Antibody Fv variants against a TonB C-terminal domain-containing protein

The binder covers one face of a helix and the neighbouring strand on a TonB C-terminal domain-containing protein from Methylobacteriaceae. The helix runs from a cluster of charged side chains to a nonpolar patch of alanine and methionine. All structures and outcomes here rest on computed predictions, not on measurements.

Target sequence: MFLTPAGASAQTRVTPEVREWLSALVAKVATAVKVTRPTPGKRRPVVVEVRVVVAADGTLRDVSVERGSGSRRTDESALAAVMAAAPFGPPPKELLARDGTADLSFPMELAHRR

Starting Fv: VH: QVQLQESGPGLVKPSETLSLTCTVSGFSSGNYYDHWVRQAPGKGLEWLGVIDKDENTNYNTPFTSRLTISVDTSKNQFSLKLSSVTAADTAVYYCARFNTSGKVHWGQGTLVTVSS VL: EIVLTQSPDFQSVTPKEKVTITCRASQSVDYSLHWYQQKPDQSPKLLIKHAILLASGIPSRFSGSGSGTDFTLTINSLEAEDAATYYCQQYDDNPITFGQGTKLEIK

The two are predicted to dock like this:
């Protein structure tokens, strides 16, 4: 799993604070995915690309599917994992757009669901 | 901005077919699902069925023998036909477009009265 | 079929007070639940999407919480314009179902 700041300019610097915050977000989402995973033995990895909007106070403002897996249930599981992982803690100032939010896109690997 | 508007006759005789069209304006990207929902006077919301952009349908069980939902992509329209209506089918009929990201658009609703 | 049961059916409330409406699902719907507001002669208006996220253009006095089977809509400080009927709706599985509604009136 890796993250791309979707709303930030290409000029966003990767400071120690940004790296730490992104690592914490990834860890929280990865933990939530494990809790919601289907029964072992039915796994076929699929990718859902999600977009996440985090407020300056670290609360989740929005989550959406940027590129779906082809399965509605798998896509909804990705959204559920992000929601279960929230809140994410205040984003560093470097990630905040003018409206005070951090807007990020990243791929999530999930087990295929029918 | 996506907007939906229902159109069709407001009065239908018993045993005849109720027919409504929902016209969609504005651009919808991604996967969306087009629904019909009705509300009898003084009652709650009742889901009738759904059609996706690939024309796959799913109907609420009480309506499977009487309901047809169809789409005309060239006109940005989807339609409802409910056959063999009775007074129990009197309701405000809503069309709606939903997507997985939680974007939801409702039409304004149209009252259909079934009366002899 | 997933049954949604709201509580209370009706509530008469004083402005500025906190209002809580609950929705209980007969089986887990995870986060696949919306909350709507409906005023007389109007279409439903989305308030809360995915159980917990405030919909665009909705005042921050509205909030949603819960997942799985137990969900709560909260109006932190009631305004007169909030008098309406409120519905929860699940979209986890077909058929799509709604709660029976909760009517809020102003005292």
């Amino acid at each position: 799993m890796f993250l791309t700041p979707a709303g930030a300019s290409a000029q966003t610097r990767v400071t120690p604070e940004v790296r730490e915050w992104l690592s914490a977000l990834v860890a929280k989402v990865a933990t939530a995915v494990k809790v919601t995973r289907p029964t072992p033995g039915k796994r076929r990895p699929v990718v859902v690309e999600v977009r996440v909007v985090v407020a300056a106070d670290g609360t989740l403002r929005d989550v959406s599917v940027e590129r779906g897996s082809g399965s509605r249930r798998t896509d909804e599981s990705a959204l559920a994992a992000v929601m279960a992982a929230a809140p994410f803690g205040p984003p560093p100032k470097e990630l905040l757009a003018r409206d005070g939010t951090a807007d990020l896109s990243f791929p999530m690997e999930l087990a295929h669901r029918r | 901005q996506v907007q939906l508007q229902e159109s069709g006759p407001g009065l239908v005789k018993p045993s005849e077919t109720l027919s409504l069209t929902c016209t969609v304006s504005g651009f919808s990207s991604g996967n969306y699902y087009d629904h019909w929902v009705r509300q009898a006077p003084g009652k709650g919301l009742e889901w009738l069925g759904v059609i996706d952009k690939d024309e796959n349908t799913n109907y609420n069980t009480p309506f499977t023998s009487r309901l047809t939902i169809s789409v005309d992509t060239s006109k940005n329209q989807f339609s409802l036909k409910l056959s063999s209506v009775t007074a129990a089918d009197t309701a405000v009929y809503y069309c709606a477009r939903f997507n997985t990201s939680g974007k939801v658009h409702w039409g304004q609703g149209t009252l259909v009265t079934v009366s002899s | 079929e997933i049954v949604l049961t709201q509580s209370p059916d009706f509530q008469s409330v004083t402005p500025k007070e906190k209002v809580t409406i609950t929705c209980r699902a007969s089986q887990s719907v995870d986060y696949s639940l919306h909350w709507y507001q409906q005023k007389p002669d109007q279409s439903p208006k989305l308030l809360i999407k995915h159980a917990i996220l405030l919909a665009s253009g909705i005042p921050s006095r509205f909030s949603g919480s819960g997942s799985g089977t137990d969900f709560t809509l909260t109006i932190n400080s009631l305004e007169a314009e909030d008098a309406a009927t409120y519905y929860c709706q699940q979209y986890d599985d077909n058929p799509i179902t709604f709660g029976q509604g909760t009517k809020l009136e102003i005292k």

Numbering is sequential along each chain and follows no antibody scheme. Binder residues carry VH or VL, and all others belong to the target. At the start, VL Y31, H50 and I52 gather around target M83. VL L53 lies against target L60 and D62, and VL K49 forms a salt bridge with the latter. CDR-L3 meets target R72, R73 and E76.

1. VH N31→D/VL I96→V changes a residue in CDR-H1 and one in CDR-L3, neither in steady contact with the target. Under these mutations, predicted affinity goes up, and the variant becomes the running best. The new residues make no lasting contact either, so the contacts do not explain the gain.

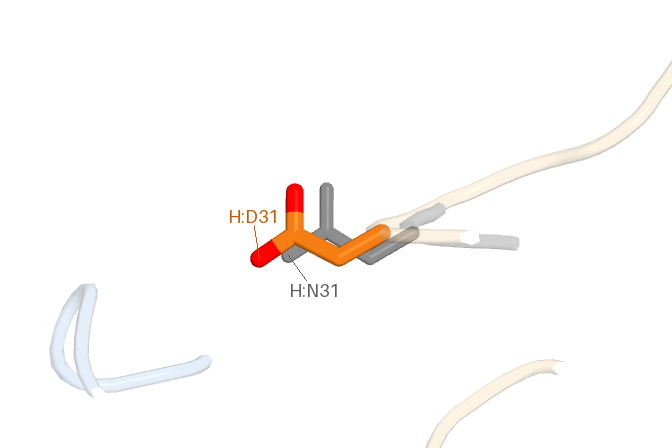
VH N31→D, with the old side chain gray and the new one orange; target residues, blue in other close-ups, are too distant to be drawn. These views use one predicted model apiece and draw its polar contacts as dashes; only those that persist from model to model count as bonds in the text.

2. VL Y31→W/H50→I alters the CDR-L1 tyrosine covering target A80, M83 and A84 and the CDR-L2 histidine resting on M83. Compared with the running best, the pair produces far looser predicted binding. No reliable bound arrangement emerges. Reshaping two neighbours of M83 probably spoils the fit around it, though their effects cannot be separated.

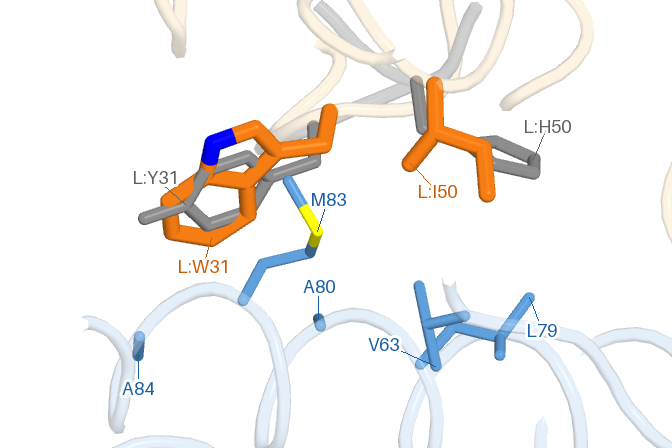
VL Y31→W/H50→I with target V63, L79, A80, M83 and A84.

3. VL Y31→V/L53→Y shrinks that same tyrosine and enlarges the CDR-L2 leucine lying on target L60 and D62. The variant's predicted engagement fades sharply, and its placement is uncertain. Valine may cover too little of the helix, tyrosine may crowd the strand, or both.

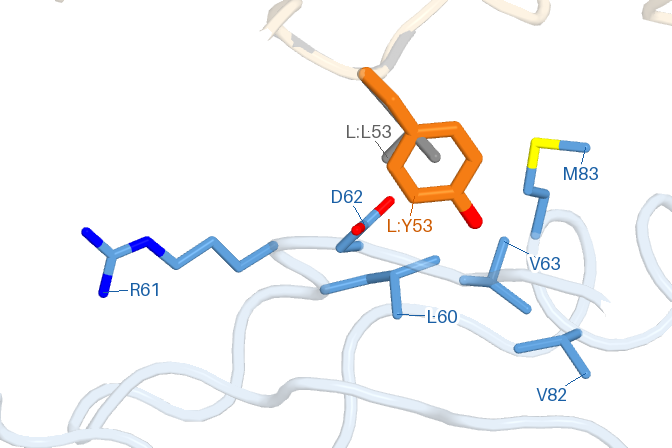
VL L53→Y, overlaid on the earlier design's pose, with target L60, R61, D62 and M83.

4. VL H50→Y/L53→Y puts tyrosines in place of the histidine on target M83 and the leucine on L60 and D62. If you make these mutations, modelled binding goes down. VL Y50 hydrogen-bonds to target E76 and touches L79 and M83, while VL Y53 meets target R61 and M83. New hydrogen bonds also form from VH, and VL D30 replaces VL Y31 against target A80. The added contacts apparently do not make up for those given up.

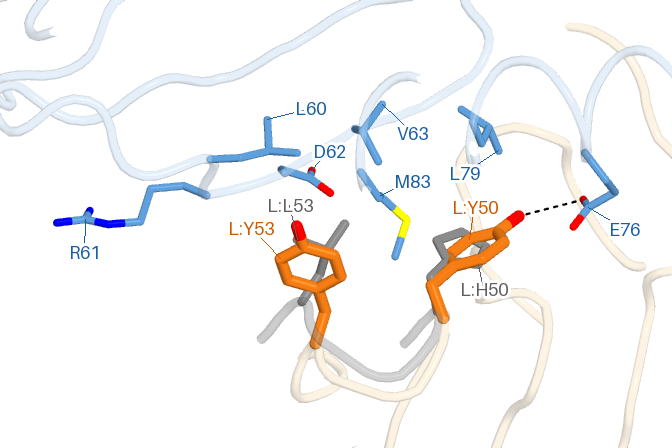
VL H50→Y/L53→Y with target L60, R61, D62, E76, L79 and M83.

5. VL H50→V/D92→Q removes the histidine on target M83 and a CDR-L3 aspartate that holds R73 through a salt bridge and a backbone hydrogen bond. Under this pair, predicted affinity drops steeply. The Fv docks differently, with VL V50 on target L95 and VL Q92 on target R13. The move suggests that the original site no longer fits well.

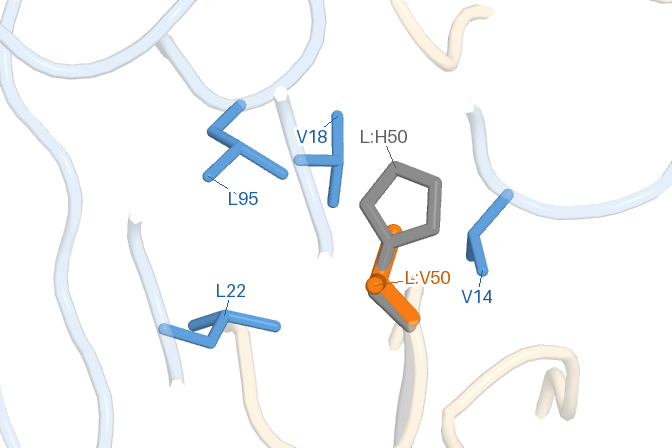
VL H50→V, with the earlier binder overlaid on the variant's pose, near target V14, V18, L22 and L95.

6. VH S101→F/VL I52→N changes a CDR-H3 serine that grazes target S64 and V65 and a CDR-L2 isoleucine against M83. Compared with the running best, this produces looser computed binding. The phenylalanine still only brushes the strand, and the asparagine stays on M83. A polar amide is probably a poorer partner for methionine, and the ring adds bulk without adding contact.

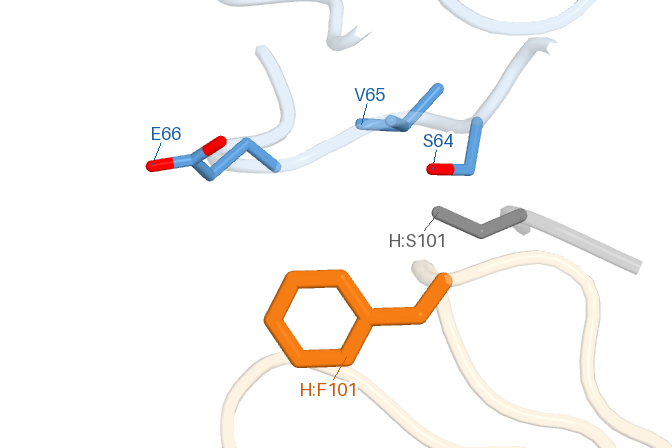
VH S101→F, with the earlier binder overlaid on the variant's pose, near target S64, V65 and E66.

7. VL I52→W/L53→N replaces the adjacent aliphatic residues that cover target M83, L60 and D62. The variant's engagement is predicted to fade greatly, and no dependable complex is modelled. Excess bulk at the first position or lost nonpolar surface at the second could be responsible.

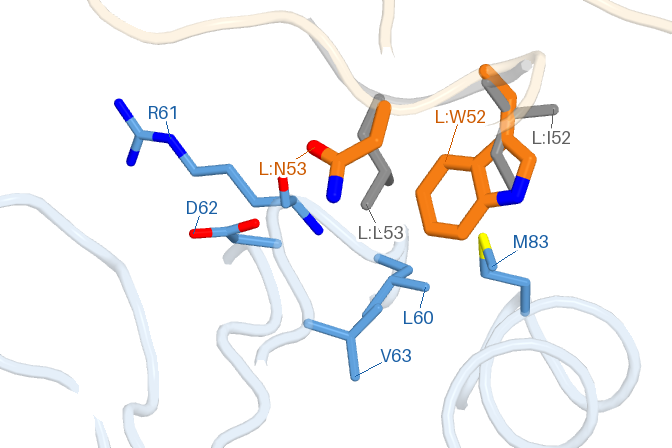
VL I52→W/L53→N, overlaid on the earlier design's pose, with target L60, D62 and M83.

8. VH S101→Y/VL D30→N changes two residues in glancing contact, the serine with target S64 and V65 and the CDR-L1 aspartate with A80. If you make both mutations, expected binding goes down. The tyrosine settles against V65, while the asparagine only skims A80. A ring may be awkward beside the strand, or the lost charge may matter, but the contacts show no clear cause.

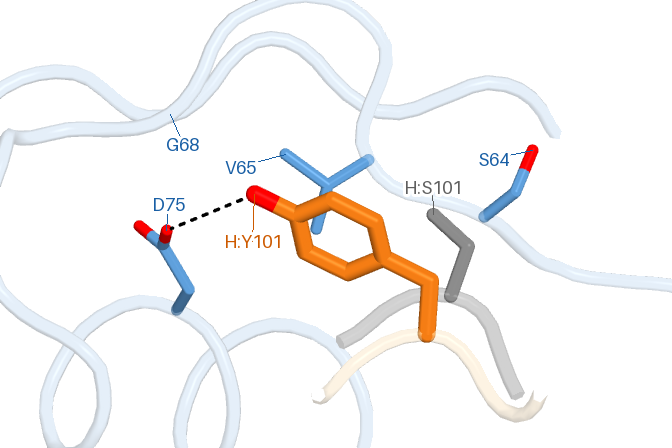
VH S101→Y with target S64, V65, G68 and D75.

9. VL D92→Y/D93→N removes two negative charges from CDR-L3. In the running best, the first aspartate has a salt bridge and a backbone hydrogen bond to target R73, and the second has no stable contact. Under these mutations, predicted affinity goes up, and both are carried forward. VL Y92 only grazes target R72, and VL N93 has no steady partner. The salt bridge therefore seems dispensable. One possible reason for the gain is that a less acidic loop sheds water more easily on binding.

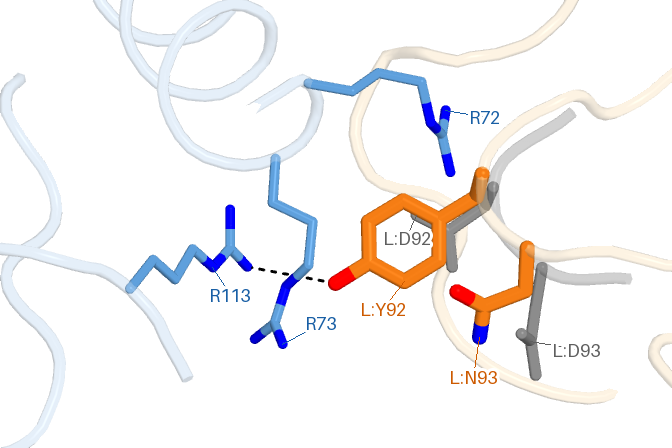
VL D92→Y/D93→N with target R72, R73 and R113.

10. VL Y92→F takes the hydroxyl off the tyrosine that brushes target R72. Compared with the running best, it produces roughly equivalent predicted binding, so tyrosine stays. The phenylalanine lies against R73 and hydrogen-bonds to it through the binder's backbone. The hydroxyl appears to matter little.

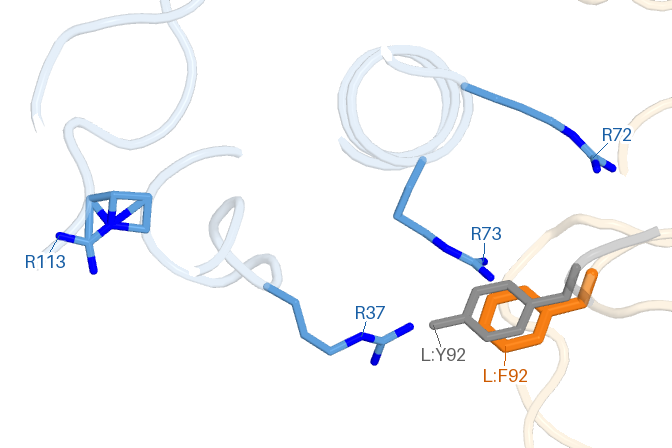
VL Y92→F with target R37, R72, R73 and R113.

11. VL N94→Y places a ring at a CDR-L3 position with no steady target contact. The variant's modelled engagement intensifies, and it becomes the running best. The tyrosine itself only just reaches target R72, but VH T100 gains contact with target D75, and VH S101 hydrogen-bonds to the backbone of target V65. The benefit may be largely indirect, through better seating of CDR-H3.

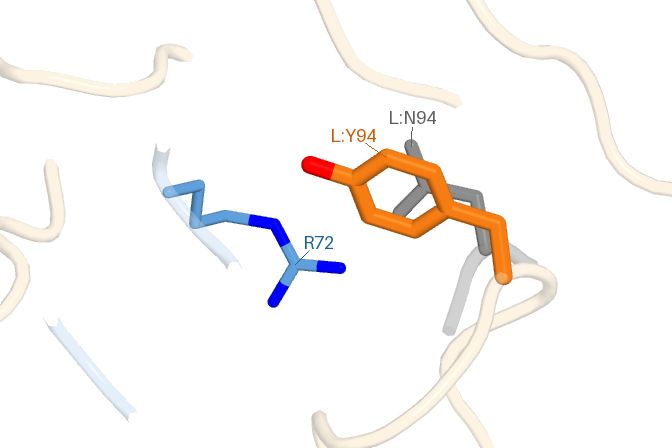
VL N94→Y with target R72.

12. VL L53→W enlarges the leucine on target L60 and D62. If you make this mutation, predicted binding falls a long way, and the Fv cannot be placed with confidence. The indole is probably too large for the space beside the strand. Together with the paired tyrosine and asparagine variants, this suggests a need for both leucine's size and its nonpolar character.

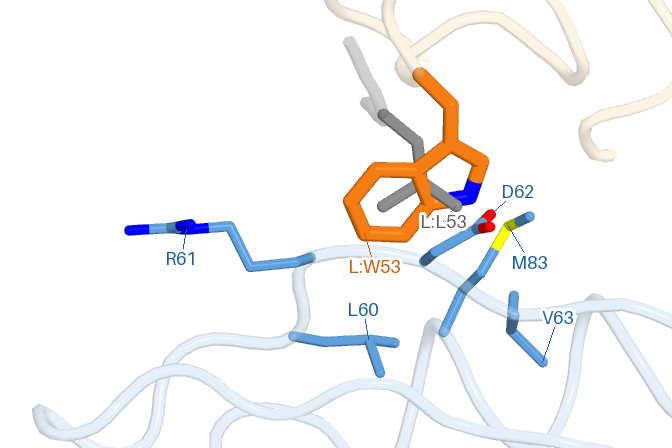
VL L53→W with target L60, R61, D62, V63 and M83.

13. VL Y31→L/Y92→E replaces two tyrosines. The first covers target A80, M83 and A84, and the second now rests on R73, with backbone hydrogen bonds to R72 and R73. Under this pair, computed affinity goes down sharply, leaving no trustworthy pose. Leucine may not match the ring's coverage of the helix, and an acid near the arginines apparently offers no rescue. Either mutation could drive the loss.

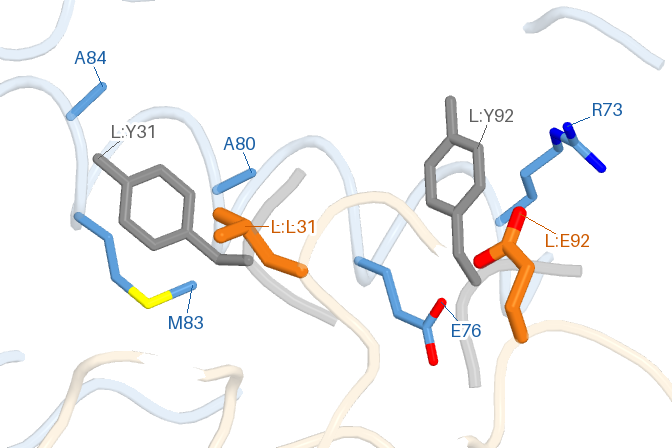
VL Y31→L/Y92→E with target R73, E76, A80, M83 and A84.

14. VH S101→V/VL Y94→R changes the serine that touches target S64 and hydrogen-bonds to V65, along with the tyrosine skimming R72. Compared with the running best, this produces looser predicted binding. Valine has no hydroxyl for that bond, and the new arginine sits near the like charge of target R72. VH Y33 and VH T100 also lose their contacts with target R72 and D75, respectively. Both the missing bond and the repulsion plausibly contribute.

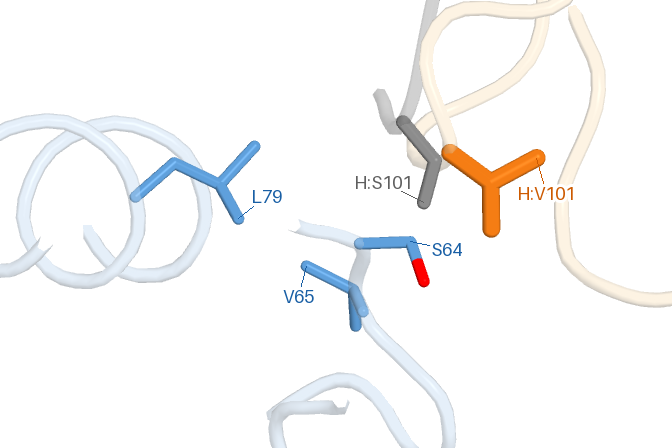
VH S101→V with target S64, V65 and L79.

15. VL Y91→K replaces a CDR-L3 tyrosine whose ring lies on target E76 and whose backbone hydrogen-bonds to R72. The variant's predicted engagement fades. Lysine keeps the backbone bond but loses the contact with E76, forming no salt bridge in its place. CDR-H3 also loses its packing against target D75 and S64 and its hydrogen bond to V65, so the ring likely helps seat both chains.

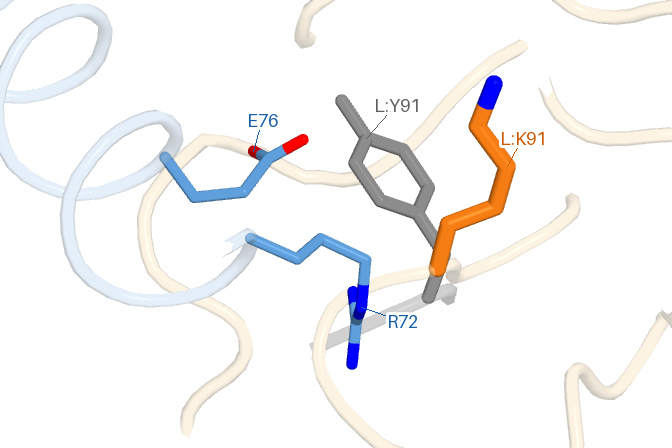
VL Y91→K with target R72 and E76.

The best design overall is variant 11, which carries VH N31→D and VL D92→Y/D93→N/N94→Y/I96→V. It is predicted to bind far better than the start, and its interface is modelled with confidence.

Final Fv: VH: QVQLQESGPGLVKPSETLSLTCTVSGFSSGDYYDHWVRQAPGKGLEWLGVIDKDENTNYNTPFTSRLTISVDTSKNQFSLKLSSVTAADTAVYYCARFNTSGKVHWGQGTLVTVSS VL: EIVLTQSPDFQSVTPKEKVTITCRASQSVDYSLHWYQQKPDQSPKLLIKHAILLASGIPSRFSGSGSGTDFTLTINSLEAEDAATYYCQQYYNYPVTFGQGTKLEIK

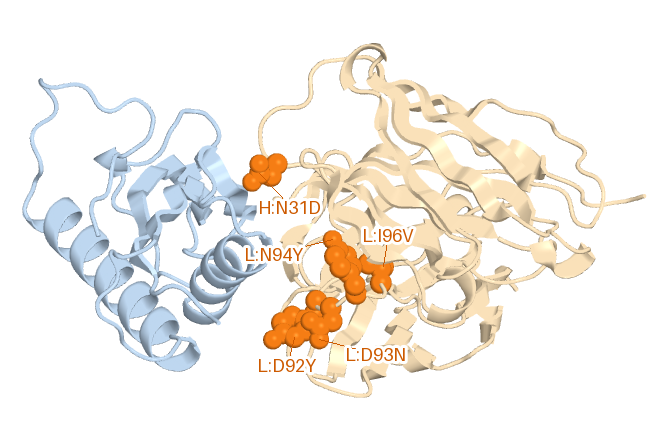
The final complex, with the target pale blue, the binder pale orange and the side chains that differ from the start as orange spheres.

Around target M83 and the adjacent strand, the predictions favor the original close fit: tyrosine at VL 31, histidine at VL 50 and medium-sized aliphatic side chains at VL 52 and 53. Every variant that disturbs this group fares worse, although only VL 53 is tested alone. The salt bridge from VL K49 to target D62 is present in both the starting and final designs, but its contribution is untested.

At target R72, R73 and E76, the predictions favor neutral, largely aromatic side chains over simple charge pairing. That means tyrosine at VL 91 and 94, tyrosine or phenylalanine at VL 92, and asparagine at VL 93, which hydrogen-bonds to target R73 in the final model. Along the strand, they favor a small hydrogen-bonding serine at VH 101, beside VH T100 on target V65, D75 and E76. VH D31 and VL V96 are favored as a pair, even though the aspartate ends up near the like charge of target D75.

The predictions argue most directly against tryptophan at VL 53 and lysine at VL 91. Paired mutations also caution against replacing VL Y31, putting larger or nonpolar residues at VH 101, and placing a positive charge beside target R72.